# A minibinder for a Desulfuromonas GAF domain-containing protein

The starting design is a helical, 72-residue minibinder that rests its third and fourth helices against a GAF domain-containing protein from Desulfuromonas sp. All structures here are models, and every effect on binding is a prediction drawn from them.

Target sequence: MATLRDYCAQLDQHLSSIADPQERIATAAKSLAKVFRVREDEVALFKLKDETVLNFLWPLKLQKVGFIPLNSHDSLAARTVRENQAFLHNDFSSARHTGVFEIVHLEKGKGKPQPIQKILSAPLTAQQDAYGAVQISRKGESDTADIPNFSDQDLEQLKVLCGVIEKHIHS

Starting binder: MAMTAEEFEEEVRELMEKLPEDFREVQSEEIERYLEDNDFENAILLLAEGPDEYEEAYALLAEQARELIRNR

A model of the two together, with the target as the first chain:
Amino acid sequence: MATLRDYCAQLDQHLSSIADPQERIATAAKSLAKVFRVREDEVALFKLKDETVLNFLWPLKLQKVGFIPLNSHDSLAARTVRENQAFLHNDFSSARHTGVFEIVHLEKGKGKPQPIQKILSAPLTAQQDAYGAVQISRKGESDTADIPNFSDQDLEQLKVLCGVIEKHIHS
Amino acid sequence: MAMTAEEFEEEVRELMEKLPEDFREVQSEEIERYLEDNDFENAILLLAEGPDEYEEAYALLAEQARELIRNR
């Protein structure tokens, strides 16, 4: 079985070989989904624009209409970037939350809409500053879903993978 | 050109009038609540759940909302 180090080397090489920025974004998102065994719509990639808003790079449906103000107090993605810090929450839907839930659901009519139950959030950095973020989530029914927790090891794995991805998305 | 918050809200309401009645009946109250709170990102996110034929209009309003945020 390949180690995380070996997987990161393969991912780095693969992303380096892709000329199209949109294909790099999709490849990164799909690789994350595979590693964490989540659906592709349970991965989000964000990039900071003009030091004021986070735009969605992934899922593609949100690229044009989805954004989060950097100063949002209710957004885990904004907090991740402002604090340049990773977070893990295994009870994300059980507390009161606002419409700044990063990706509650935007694709009407594509399967059942389900809230985010568990989430990892980690920054993408360049020159020691966060320029974006990655989120991995597990969605499920809001009241009694038996969805596995993310562990501290999962968060550390995400941080390592972000160290690879951040080199290829910033441009 | 950047628009004012009031102009933005007017544009959102104008687009809402073009959307199907069943969408408006379900969503308009919450969209108005977001607009009242100056929560433009969530107003647009909810609006964009409407028919795909208006995707360009949603994207233009999203750009204007981003500009409003940049300027506050």
């Amino acid at each position: 079985m390949a180690t995380l180090r070996d997987y990161c080397a393969q991912l780095d090489q693969h992303l380096s070989s892709i000329a199209d920025p949109q294909e790099r974004i999709a490849t990164a998102a799909k690789s994350l989904a595979k590693v964490f065994r989540v659906r592709e719509d349970e991965v989000a990639l964000f990039k900071l624009k003009d030091e004021t808003v986070l735009n969605f790079l992934w899922p593609l449906k949100l690229q044009k209409v989805g954004f989060i103000p950097l100063n949002s107090h209710d957004s885990l993605a904004a907090r991740t970037v402002r604090e340049n810090q990773a977070f893990l929450h295994n009870d994300f839907s059980s507390a009161r939350h606002t419409g700044v839930f990063e990706i509650v659901h935007l694709e009407k009519g594509k399967g059942k809409p389900q809230p985010i139950q568990k989430i990892l959030s980690a920054p993408l950095t360049a020159q020691q500053d966060a320029y974006g973020a990655v989120q991995i989530s597990r969605k499920g029914e809001s009241d009694t879903a038996d969805i596995p927790n993310f562990s501290d090891q999962d968060l550390e794995q995400l941080k390592v993978l972000c160290g690879v991805i951040e080199k290829h998305i910033h441009s | 050109m950047a628009m004012t918050a009031e102009e933005f809200e007017e544009e959102v309401r104008e687009l809402m009038e073009k959307l199907p009645e069943d969408f408006r009946e379900v969503q308009s109250e919450e969209i108005e609540r977001y607009l009242e709170d100056n929560d433009f990102e969530n107003a647009i996110l909810l609006l964009a759940e409407g028919p795909d034929e208006y995707e360009e209009a949603y994207a233009l309003l999203a750009e204007q909302a981003r500009e409003l945020i940049r300027n506050r």

From binder helix 3, E41 lies against target F67 and P69, L45 against L106, and A48 against V65. From helix 4, A59 meets target K64, while A62, A65, R66 and I69 cover a nonpolar stretch formed by target V53, V65, F67 and P69. Binder R70 makes a salt bridge with target D50. Each mutant is built on the running best and compared with it, and all substitutions are in the binder.

## F23->V + E41->Y + R72->D

F23->V + E41->Y + R72->D is strongly disfavored by the calculation. Y41 keeps the glutamate's contacts with target F67 and P69 and adds a hydrogen bond to S72. Position 23 has no steady target contact either way, and D72 loses the arginine's faint touch on target P69 and N71. The binder shifts, bringing its Y34 onto target V100 but loosening helix 4 from target K64, F67 and V53. Losing the phenylalanine may also disturb the binder's own fold.

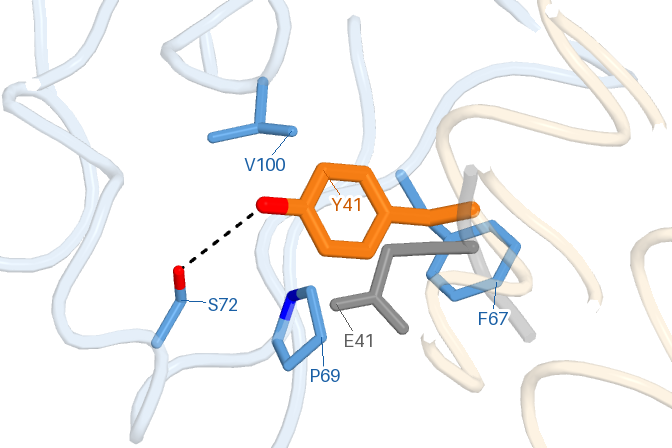
E41->Y near target F67, P69, S72 and V100, with the old side chain gray, the new one orange and target residues blue. Only one of the repeated predictions is pictured each time, with dashes for its possible hydrogen bonds; the text follows the consensus of the predictions, so the two can differ.

## V26->E + I44->S

The pair V26->E + I44->S is predicted to be deleterious. Position 26, in helix 2, stays off the target. In helix 3, I44 grazes target V65, whereas S44 grazes F67. The pose moves: binder L45 reaches target I103, A62 leaves target F67, and I69 leaves target V53. A small polar serine may support this nonpolar region less well than isoleucine.

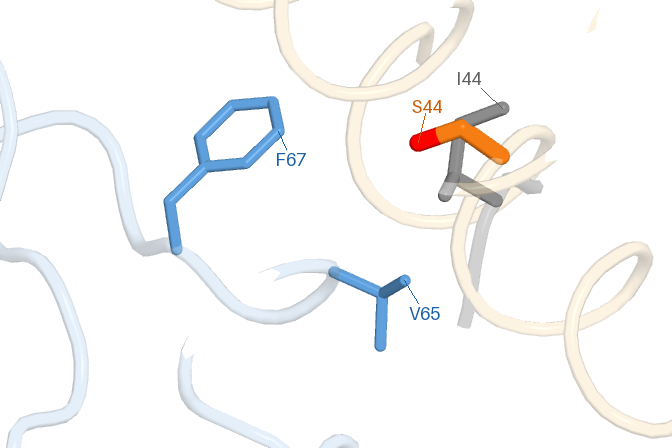
I44->S beside target V65 and F67.

## L45->M + R66->Y + R70->H

The calculation strongly disfavors L45->M + R66->Y + R70->H, and the mutant has no reliable placement on the target. Beforehand, binder L45 touches target L106, R66 lies along target V53 and F67, and R70 pairs with target D50. Histidine is shorter than arginine and mostly uncharged, so it probably cannot keep that salt bridge, but the three effects cannot be separated.

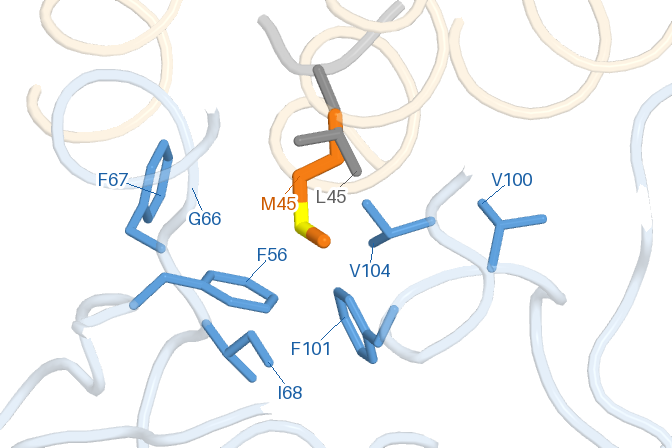
L45->M with target F56, G66, F67, V100 and F101.

## L45->Y + Y58->I + R66->W

L45->Y + Y58->I + R66->W is predicted to be strongly deleterious, again without a trustworthy pose. Binder Y58 only brushes target V65, but L45 and R66 are direct interface residues. Their bulky, rigid replacements may not fit where leucine meets target L106 and arginine follows target V53 and F67.

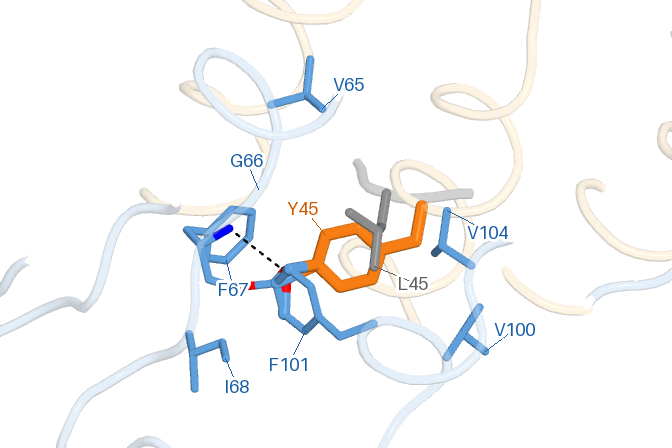
L45->Y with target V65, G66, F67, V100 and F101.

## V26->E + E49->D

V26->E + E49->D is favored by the calculation and becomes the running best. In helix 3, E49 only skims target loop residues H105, L106 and K108. The shorter D49 sits against target V104 and hydrogen-bonds to both the backbone and the side chain of H105.

Nearby, binder Y34 and N42 gain contact with target V100, and N42 hydrogen-bonds to T98. Binder L45 now faces target V100 and F101, while R66 hydrogen-bonds to target N55 and the K64 backbone. The contacts of binder A62 with target F67 and binder I69 with target V53 are lost. Since E26 stays off the target, an aspartate holding its carboxylate at the right distance from the loop is the likelier explanation, though it is not tested alone.

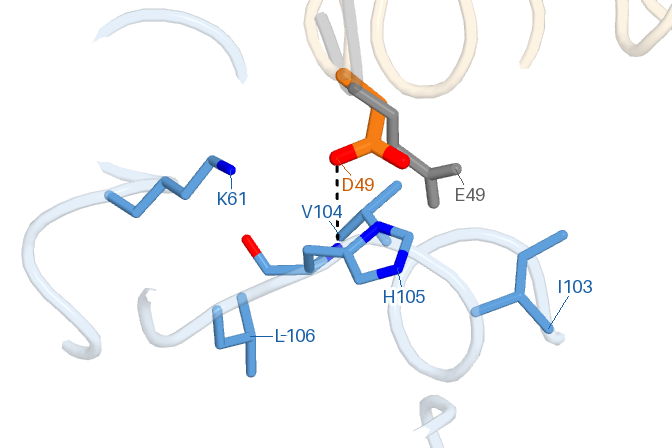
E49->D beside target K61, I103, V104, H105 and L106.

## E41->K + A48->M

With E41->K + A48->M, the predicted effect is strongly deleterious and no convincing complex forms. Binder E41 lies over target F67 and P69, and A48 against V65. Lysine reverses the charge at the first site, and methionine may be too large for the second.

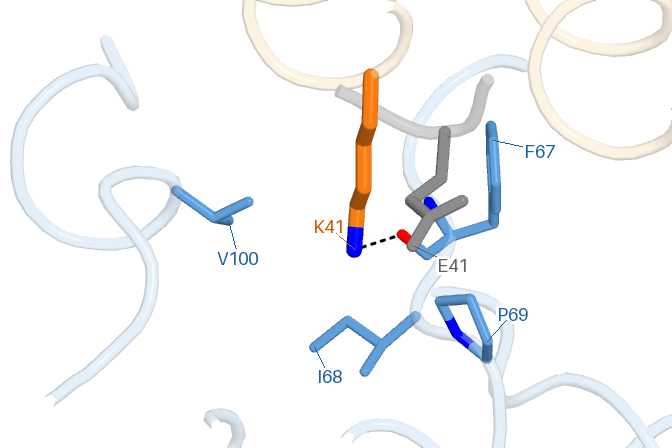
E41->K near target F67, I68, P69 and V100.

## L46->E + A48->G

The calculation weighs heavily against L46->E + A48->G. Binder L46 lightly touches target V100 and I103, and A48 meets V65; neither replacement holds a steady contact. Binder Y34 and N42 also lose their hold on the target's T98 and V100 region. Plausibly, a charge suits this nonpolar edge poorly, while glycine removes a useful methyl group and makes helix 3 more flexible.

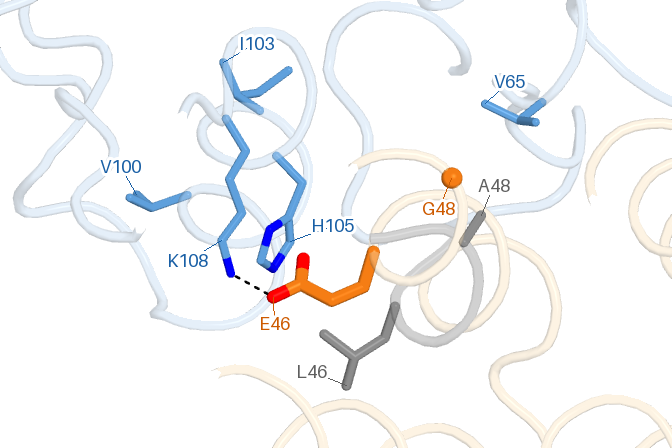
L46->E + A48->G with target V65, V100, I103 and H105.

## L45->F + A62->L + R66->Y

L45->F + A62->L + R66->Y is strongly disfavored, leaving the modeled binding mode uncertain. Larger side chains may crowd binder position 45 against target V100 and F101, and position 62 against target V65. Tyrosine is also unlikely to reproduce the hydrogen bonds from binder R66 to target N55 and the K64 backbone.

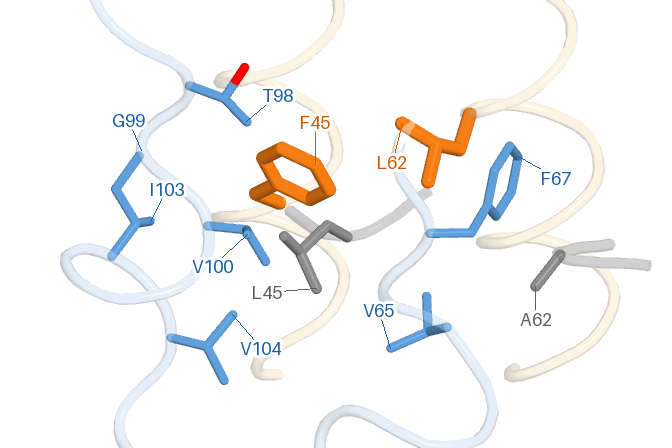
L45->F + A62->L with target V65, F67, V100 and I103.

## E41->K + L45->A + A62->K

The combination E41->K + L45->A + A62->K is predicted to be highly deleterious and yields no dependable pose. Alanine removes most of the side chain that meets target V100 and F101. The lysines bring positive charge to nonpolar sites, beside target F67 and P69 for position 41 and target V65 for position 62. Any of these could contribute.

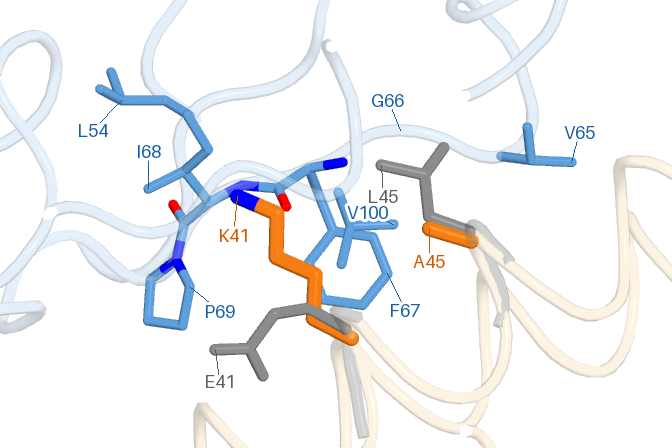
L45->A + E41->K, laid onto the earlier design's pose, with target V65, F67, P69 and V100.

## E41->M + N42->L

E41->M + N42->L is also strongly disfavored by the calculation, which cannot place the binder with confidence. Methionine might seem suited to target F67 and P69, and leucine to V100. However, leucine cannot make the hydrogen bond from binder N42 to target T98, and the pair strips polar groups from neighboring positions in helix 3.

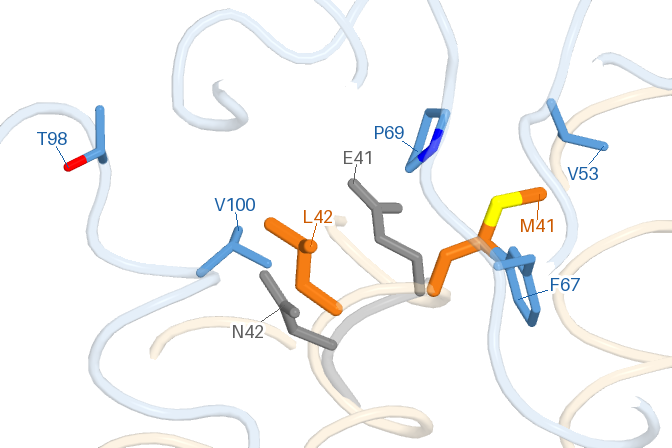
E41->M + N42->L near target F67, P69, T98 and V100.

## E41->K + L46->Y

For E41->K + L46->Y, the prediction is strongly deleterious. K41 still lies against target F67 and P69, but Y46 loses the leucine's light contact with target V100 and I103. Binder Y34 and N42 let go of V100, and the hydrogen bond to target T98 disappears. The same losses accompany L46->E, suggesting that leucine helps seat this edge, although neither replacement is isolated.

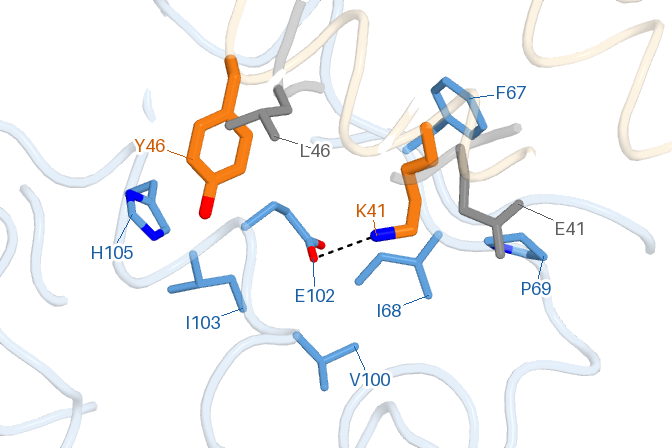
E41->K + L46->Y with target F67, P69, V100 and I103.

## L45->N + D49->Q

The calculation strongly disfavors L45->N + D49->Q. Polar N45 gives up target V100 and F101 and only brushes V65, G66, F67 and V104. Q49 touches target I103 and H105 without the aspartate's hydrogen bonds. Binder Y34 also leaves target V100, and N42 loses its bond to T98. Helix 3 appears to lose both a hydrophobic and a polar anchor.

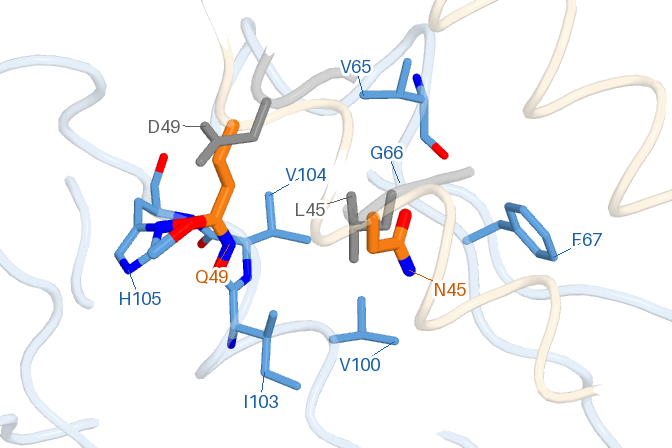
D49->Q + L45->N with target V65, F67, V100, I103 and H105.

## I44->F + A65->S

I44->F + A65->S is predicted to be very deleterious, with no well-defined pose. Binder I44 grazes target V65, and binder A65 lies against target F67. An added ring and a hydroxyl may fit this nonpolar surface badly, but such modest contacts do not clearly explain so large an effect.

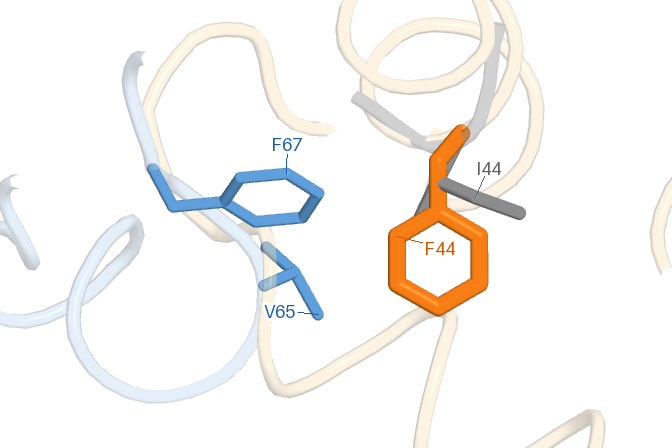
I44->F, laid onto the earlier design's pose, beside target V65 and F67.

## N42->L + D49->Q + I69->M

N42->L + D49->Q + I69->M is disfavored by the calculation. Binder M69 preserves contact with target F67 and P69, and L42 with target V100. However, the hydrogen bond to target T98 is gone, Q49 merely skims target I103 and H105, and binder Y34 leaves V100. Retained nonpolar contact apparently does not make up for the missing hydrogen bonds.

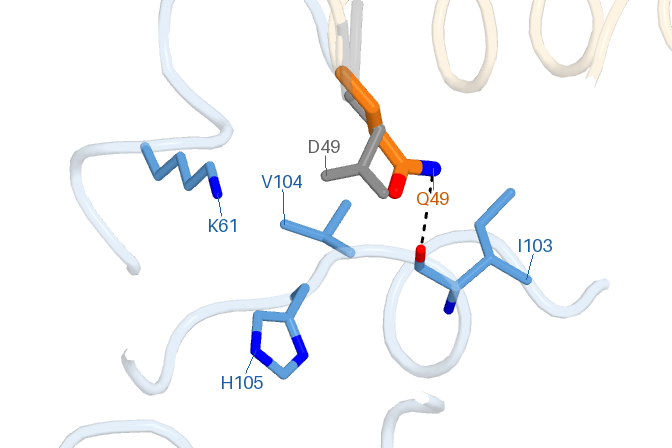
D49->Q beside target K61, I103, V104 and H105.

## L45->F + A62->N

The predicted effect of L45->F + A62->N is strongly deleterious, and the binder's position is unresolved. Phenylalanine may be too rigid for the leucine's site at target V100 and F101. Asparagine puts a larger, polar group where alanine meets target V65. Every mutant that enlarges binder A62 fares badly, but each also changes L45.

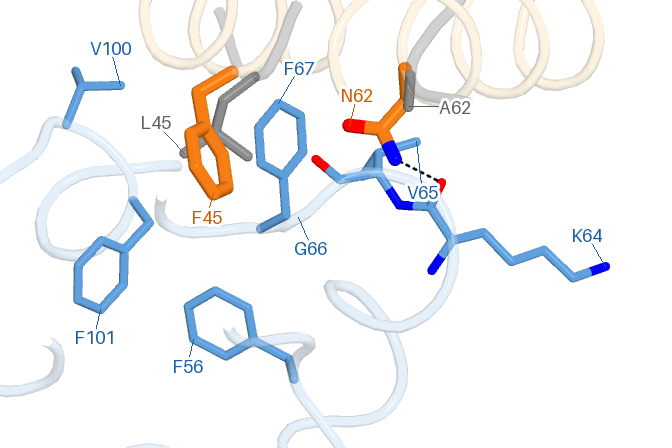
L45->F + A62->N with target F56, V65, F67, V100 and F101.

## L45->M + A59->V + A65->G

L45->M + A59->V + A65->G is predicted to be beneficial and becomes the running best. M45 keeps target V100 and F101 and extends to target F56, L62 and G66, as a flexible, unbranched side chain can. Binder V59 maintains contact with target K64, while G65 only brushes target F67.

Helix 4 gains contacts too: binder A62 regains target F67, binder I69 regains target V53, and binder R66 adds a hydrogen bond to the target G66 backbone. Glycine may let the helix settle closer, though no substitution can be credited alone. L45->M fares poorly earlier, alongside the loss of both arginines and before E49->D, so its value may depend on context.

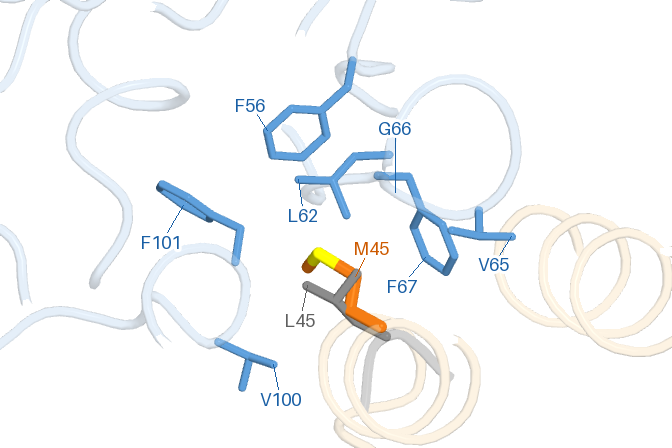
L45->M among target F56, L62, G66, V100 and F101.

## The final design

The best design overall carries V26->E + L45->M + E49->D + A59->V + A65->G. The calculation strongly favors it over the start, and its interface is modeled with confidence.

Final binder: MAMTAEEFEEEVRELMEKLPEDFREEQSEEIERYLEDNDFENAIMLLADGPDEYEEAYVLLAEQGRELIRNR

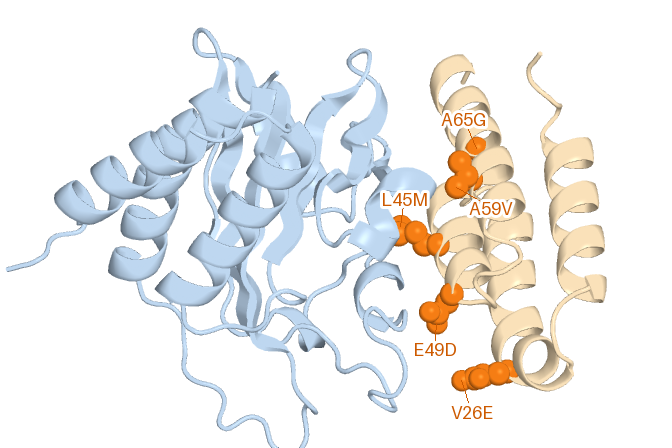
The whole final complex, with the target pale blue, the binder pale orange and side chains that differ from the start as orange spheres.

## What the target wants from a binder

The predictions favor a flexible hydrophobic side chain at binder position 45, with methionine reaching target F56, L62, V100 and F101. Beside it, they favor aspartate at 49, which hydrogen-bonds to target H105 and, in the final model, forms a salt bridge with K61. Binder Y34 and N42 cover target V100, N42 bonds to T98, and L46 meets I103.

Along target V53, V65, F67 and P69, the favored designs keep small residues at binder positions 48, 62 and 65, with E41 and I69 alongside. Binder R66 supplies hydrogen bonds to target N55 and the nearby backbone. Salt bridges from binder R70 to target D50 and binder D52 to target K108 complete the interface.

The predictions argue against aromatic, polar or very small residues at binder position 45, bulk at 48 or 62, glycine at 48, glutamine at 49, and replacing E41, N42, I44, L46 or R66. Because every mutant combines substitutions, these preferences are inferred from groups of changes.